The target is an ATPase from Sphingomonas, or possibly a single domain of it. Its binding site combines helical surface with neighboring loops, offering a mix of nonpolar and charged side chains.

Target sequence: MKACMVAAAALLVASAPARATVLASSGNGFEVESRVDTALPPAALFRAFGDLPSWWSAEHSYSGKSANLSLDLKPGGCWCERLPSGGGVEHMRVAFVDPPSRIVLTGALGPLLAEATTGVMQVVIEPSATGSSLVINYRAAGFAKGGAARLAPAVDQVLAIQAKRLAARAEELARKR

The starting design is a 65-residue minibinder with three helices: VTQEELIANFAHAYQRALESGEDDFARNGYLMWMSALIEGLDEDVPPEFVETLAEMKRQYKEARQ

Structure prediction before any mutation:
Amino acid sequence: MKACMVAAAALLVASAPARATVLASSGNGFEVESRVDTALPPAALFRAFGDLPSWWSAEHSYSGKSANLSLDLKPGGCWCERLPSGGGVEHMRVAFVDPPSRIVLTGALGPLLAEATTGVMQVVIEPSATGSSLVINYRAAGFAKGGAARLAPAVDQVLAIQAKRLAARAEELARKR
Amino acid sequence: VTQEELIANFAHAYQRALESGEDDFARNGYLMWMSALIEGLDEDVPPEFVETLAEMKRQYKEARQ
């Protein structure tokens, strides 16, 4: 790939991830992205996304119970978790919704709340020749002990797992119809 | 993400969980990430890390009890 293919090289950065990858990493920030292709139409994935407790792994929650998770899919809406103590966690906050194709959220996911690091998650669902493509991107910046970039592989792994669970749940629902 | 990166990040998250002491919010956050890192590991783990990783997985499961 030479300079005359710079546009293709830029597209390679955007298209290189097969499932999940750390796209960028520095001392004060990182970007991760996961991609899942499915035969389902975008609306099916979008509907499944809105039922967060049905697909987000309880192992990736503070309470250990996915039923304590909730998602209000509108600007200002909470992606939250109720705790047994009566308290709660704001994992993310919805900033933008364009059904069925795009959701933007802001927040620190959870573990980043113990640091001074936060980010933007973009969920993009686009139609394809064989169904649709689901892409979850998270870009974070801030201060963390030892550098915010140290958690990039962990965040990448979590989002990859959850993107697969979302697609699988949507497929389960489609099969039962 | 490579197996080496997953192992290194698991060890880091474990160290941060220990450093959090009695701060349940911070500790449980790192334990939650450790669960995801464990899910990414496979049988191709470098031989020199196998015993250490098995012990860390056991301690993680006990801590989440």

Every structure and outcome here comes from prediction, and no affinity has been measured. Each mutant is built on and compared with the incumbent, the best design so far.

## Mutant 1: binder positions 19 and 25

It would seem that p.Glu19Asp with p.Phe25Leu leaves predicted affinity lower. In the incumbent, Glu19 grazes target Lys145, and Phe25 rests against target Tyr62 and Leu113. Both replacements are smaller and may fall short of those partners, but the mutant has no reliable pose in which to check.

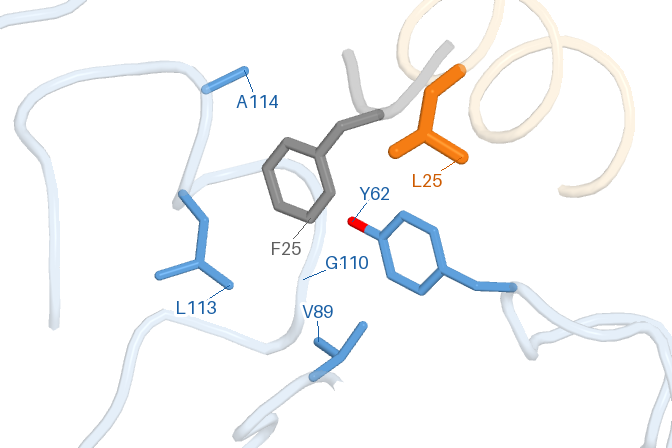
Binder p.Phe25Leu, overlaid on the earlier pose near target Tyr62 and Leu113, with the old side chain gray, the new one orange and target residues blue. In every panel, a dashed line is a polar contact in that particular model; the description keeps to bonds found in a majority of the models.

## Mutant 2: binder positions 25 and 32

Following p.Phe25Tyr and p.Met32Ala, the modelled complex is less stable. Binder Met32 lies across target His60, Ser61, Tyr62 and Pro111, a span alanine is unlikely to cover. Tyrosine keeps the ring at 25 but adds a hydroxyl to a largely nonpolar contact. Either could hurt, and the mutant's placement is uncertain.

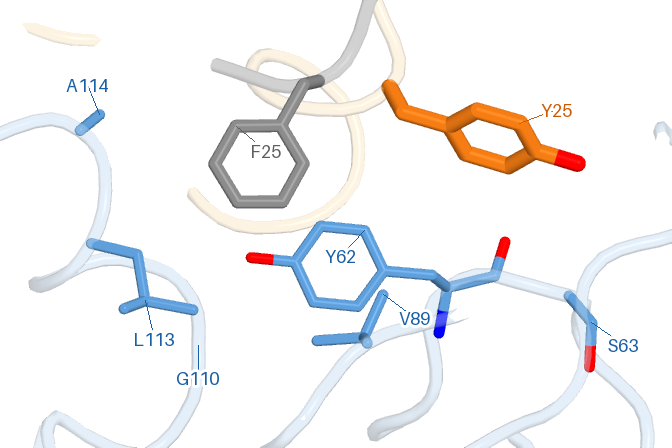
Binder p.Phe25Tyr, overlaid on the earlier pose near target Tyr62, Val89 and Leu113.

## Mutant 3: binder positions 19 and 39

Swap in p.Glu19Gln and p.Glu39Thr, and the design is predicted to bind more weakly. Glutamine removes a negative charge near target Lys145. Threonine shortens a loop side chain that leans on target Ile161. With no dependable pose, lost attraction and lost reach are only candidate explanations.

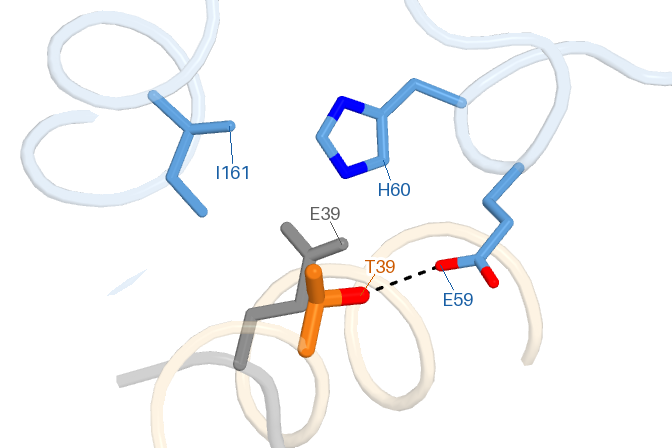
Binder p.Glu39Thr beside target Glu59, His60 and Ile161.

## Mutant 4: binder positions 36 and 64

Together, p.Ala36Met and p.Arg64Val appear to lower predicted affinity. Binder Ala36, on the second helix, sits against target His60 and Val158, where methionine may be too bulky. Valine's side chain cannot replace the hydrogen bond from binder Arg64 to the backbone of target Glu59. No clear binding arrangement emerges.

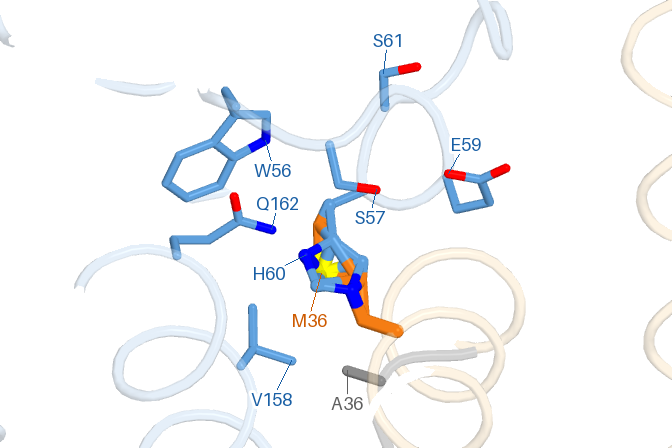
Binder p.Ala36Met near target His60, Val158 and Gln162.

## Mutant 5: binder positions 9 and 30

With p.Asn9Lys and p.Tyr30Gly, the computed complex loses stability. Binder Asn9 touches target Pro153, and binder Tyr30 hydrogen-bonds to target Glu115. Glycine gives up that side chain and tends to loosen helices, so it is a plausible culprit, though the uncertain pose cannot clear the lysine.

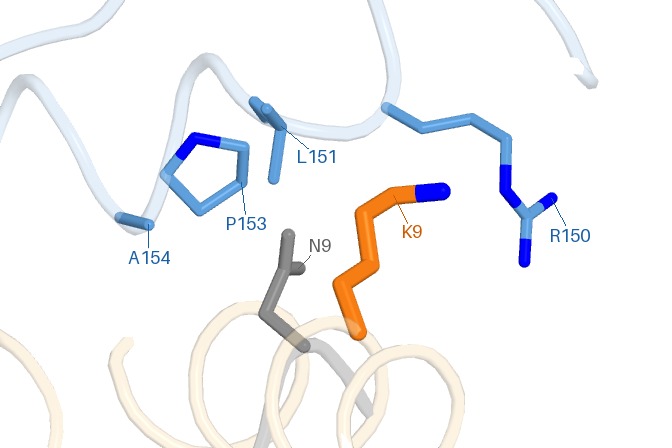
Binder p.Asn9Lys, overlaid on the earlier pose near target Arg150 and Pro153.

## Mutant 6: binder positions 9 and 12

Introduce p.Asn9His and p.His12Arg, and weaker binding is expected. Binder His12 both nestles against and hydrogen-bonds to target Arg150, so an arginine here could bring two positive charges together. The new ring at 9 might also fit poorly beside target Pro153. Neither contact can be modelled reliably.

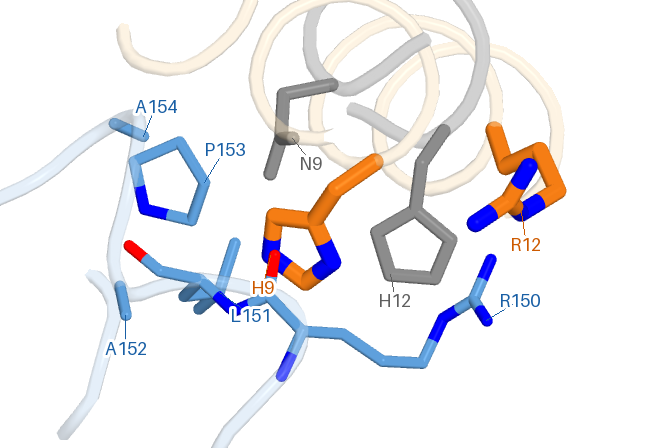
Binder p.Asn9His and p.His12Arg, overlaid on the earlier pose near target Arg150 and Pro153.

## Mutant 7: binder positions 26 and 33

The pair p.Ala26Thr and p.Trp33Leu leaves predicted affinity much higher. Binder Thr26 makes solid contact with target Ala114, which alanine only brushed. Binder Leu33 keeps tryptophan's partners, target Pro111 and Ala154, with less bulk. The helix may therefore seat better, and binder Ala36 now meets target Gln157, although binder Arg16 sits near the like charge of target Lys145. The credit cannot be divided, and both substitutions enter the incumbent.

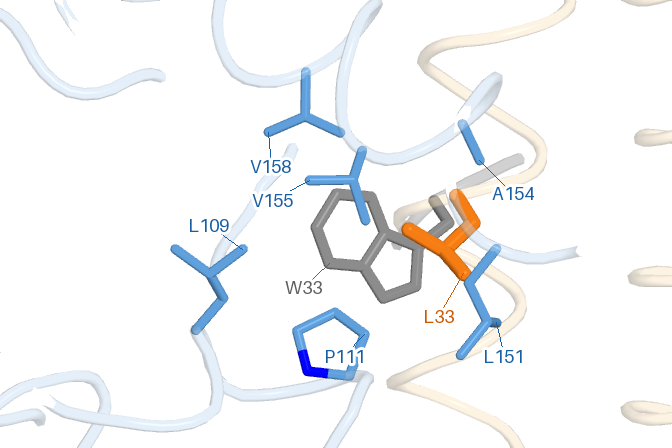
Binder p.Trp33Leu among target Pro111, Leu151, Ala154 and Val158.

## Mutant 8: binder positions 12 and 30

After p.His12Ser and p.Tyr30Phe, the modelled complex is far less stable, with no trustworthy pose. Phenylalanine could keep Tyr30's contact with target Leu151, but lacks the hydroxyl that bonds to target Glu115. Serine probably cannot match His12's hold on target Arg150. Two polar anchors may be lost at once.

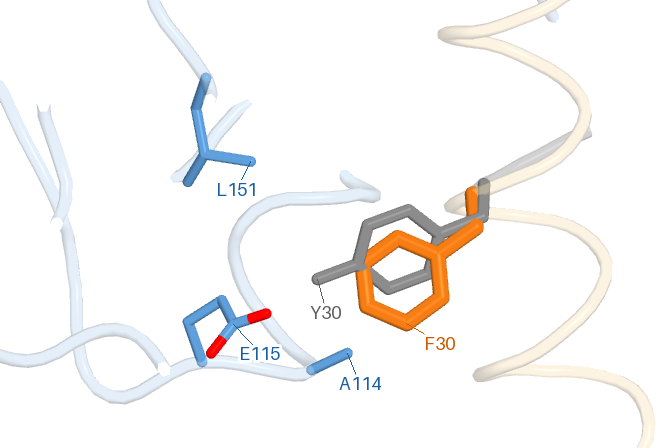
Binder p.Tyr30Phe beside target Ala114, Glu115 and Leu151.

## Mutant 9: binder positions 26 and 36

Swap in p.Thr26Gln and p.Ala36Ser, and predicted binding weakens. Binder Gln26 still meets target Ala114. Binder Ser36 retains target Gln157 and Val158, and even adds a hydrogen bond to the backbone of target Ala154. The contacts do not explain the decline, but they show that an extra hydrogen bond guarantees nothing.

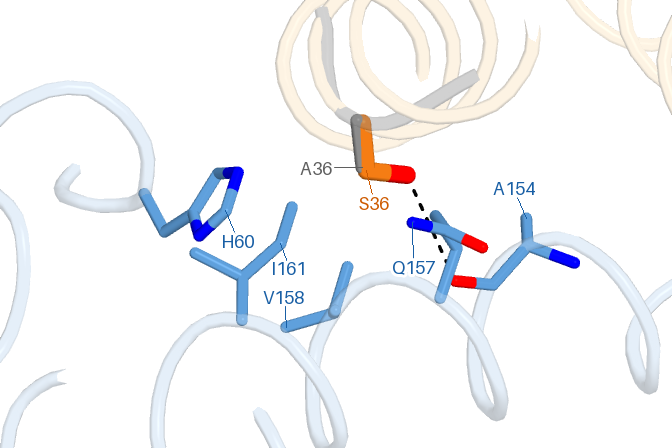
Binder p.Ala36Ser near target Ala154, Gln157 and Val158.

## Mutant 10: binder positions 22 and 28

It would seem that p.Glu22Lys with p.Asn28Arg raises predicted affinity. Binder loop position 22 has no persistent partner before or after. Binder Arg28 keeps asparagine's contact with target Tyr62 and adds a hydrogen bond to that residue's backbone. Arginine's reach is the likelier explanation, though the charge reversal at 22 may contribute. Both are carried forward.

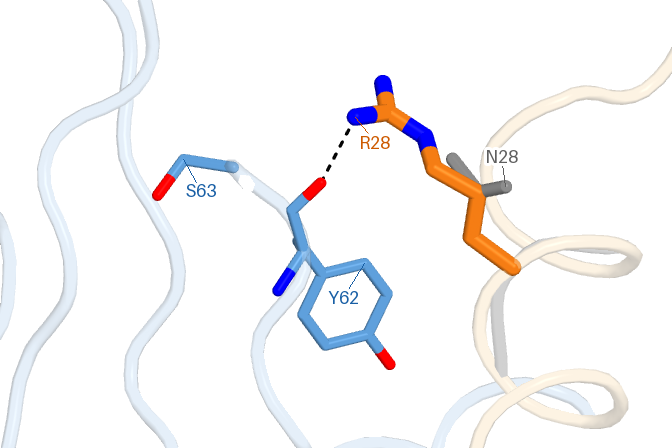
Binder p.Asn28Arg beside target Tyr62 and Ser63.

## Mutant 11: binder positions 36 and 37

Following p.Ala36Val and p.Leu37Ile, the computed complex is much less stable. Binder Val36 adds target His60 to its neighbors, and binder Ile37 still meets target Ala154. Elsewhere, binder Leu6 reaches target Pro153 and binder Glu39 bonds to target His60, while binder Ser35 loses its hydrogen bond to target Glu59. Two adjacent side chains that branch close to the backbone may strain or shift the helix.

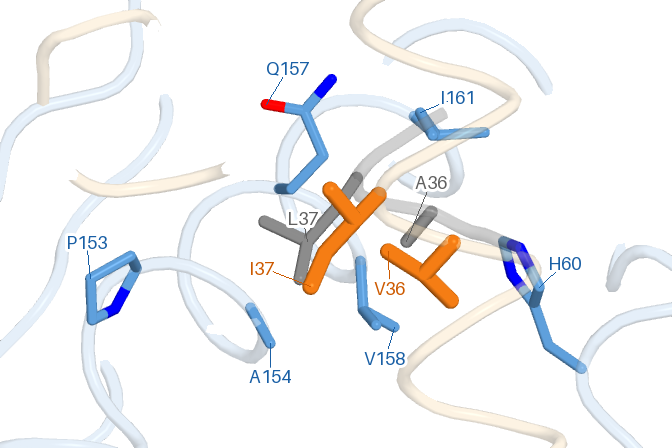
Binder p.Ala36Val and p.Leu37Ile near target His60, Ala154, Gln157 and Val158.

## Mutant 12: binder positions 16 and 39

Put in p.Arg16His and p.Glu39Leu, and the design ends up a weaker predicted binder. Binder Arg16 forms a salt bridge with target Glu115 and lies along target Lys145, whereas histidine has no lasting contact. Binder Leu39 removes a like-charge pairing with target Glu59 but only skims target Ile161, and binder Val1 leaves target Asp156. The lost contacts seem to outweigh any relief from repulsion.

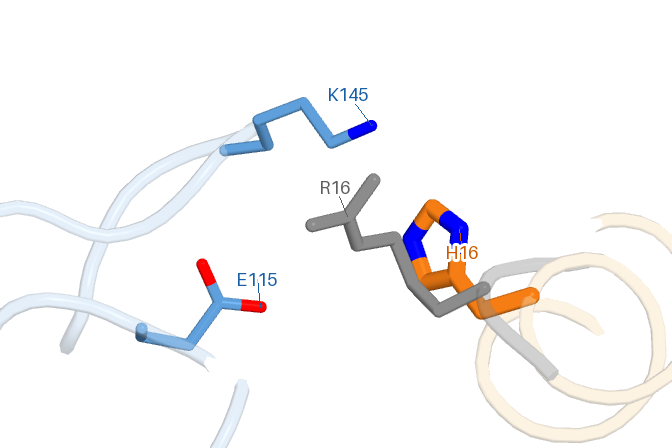
Binder p.Arg16His near target Glu115 and Lys145.

## Mutant 13: binder positions 32 and 39

Combining p.Met32Gly and p.Glu39Asp leaves predicted affinity far lower. Binder Gly32 trades methionine's broad contact for a backbone hydrogen bond to target His60. Binder Asp39 loses target Ile161 yet stays near the negative charge of target Glu59. Binder Val1 also leaves target Pro153 and Asp156. Reduced packing is the likely cost.

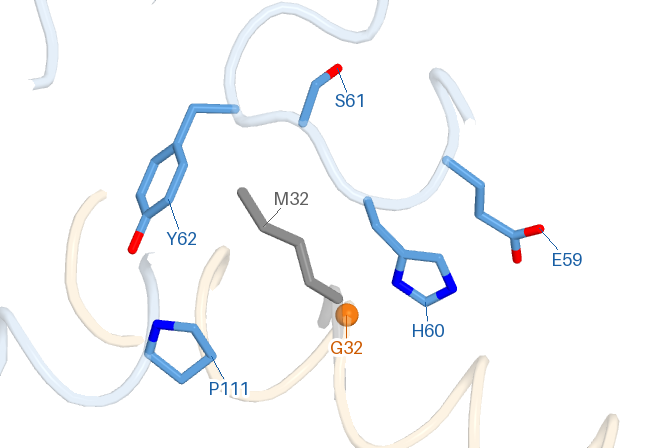
Binder p.Met32Gly beside target His60, Ser61, Tyr62 and Pro111.

## Mutant 14: binder positions 6 and 33

With p.Leu6Val and p.Leu33Lys, modelled stability drops sharply, and no convincing pose remains. Valine shortens the side chain touching target Gln157. Lysine brings a charge to the nonpolar patch at target Pro111 and Ala154, probably the larger penalty because burying a charge strips away its water.

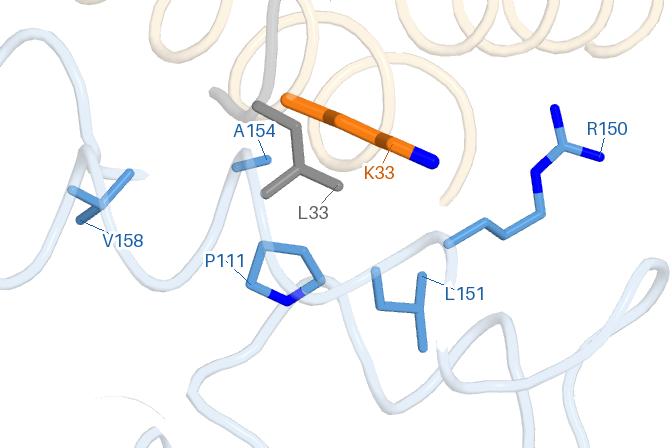
Binder p.Leu33Lys among target Pro111, Leu151, Ala154 and Val158.

## Mutant 15: binder positions 9 and 13

Swap in p.Asn9Arg and p.Ala13Leu, and predicted binding strengthens. Binder Arg9 keeps the contact with target Pro153, and Leu13 lightly touches target Leu151 and Ala154, where alanine had no regular partner. Binder Arg28 shifts its backbone bonding from target Tyr62 to Glu59 and Ser61, binder Tyr30 gains target Ala114, and binder Val1 loses its contacts. A small resettling of the interface may explain the gain. Both substitutions are kept.

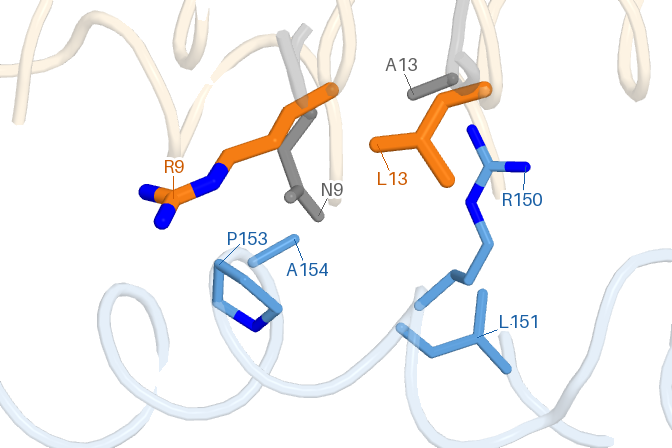
Binder p.Asn9Arg and p.Ala13Leu near target Leu151, Pro153 and Ala154.

## What the target wants

Mutant 15 is the best design overall, with a confidently modelled interface and far better predicted binding than the start. It carries p.Asn9Arg, p.Ala13Leu, p.Glu22Lys, p.Ala26Thr, p.Asn28Arg and p.Trp33Leu.

Final sequence: VTQEELIARFAHLYQRALESGKDDFTRRGYLMLMSALIEGLDEDVPPEFVETLAEMKRQYKEARQ

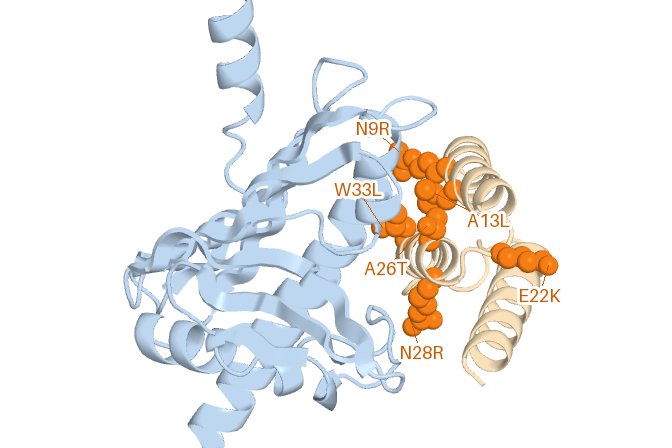
The final complex, with the target pale blue, the binder pale orange and side chains that differ from the start as orange spheres.

Because substitutions came in pairs, preferences at single positions remain inferences. The predictions favor a closely fitted second helix: Phe25 and Met32 around target Tyr62, Thr26 against target Ala114, leucines at 33 and 37 over target Ala154, and a small alanine at 36 facing target Val158.

Around that core, they favor polar side chains with reach. Binder His12 bonds to target Arg150, binder Arg16 and Tyr30 engage target Glu115, and binder Glu19 pairs with target Lys145. Binder Arg9 covers target Pro153, and binder Glu39 spans target His60 and Ile161. The target loop from Glu59 to Ser63 takes backbone hydrogen bonds from binder Arg28, Tyr60 and Arg64, plus a salt bridge from binder Lys57.

On the binder, the predictions argue against trimming Met32, putting a charge at 33, enlarging Ala36, or giving up the polar anchors at 12, 16 and 30.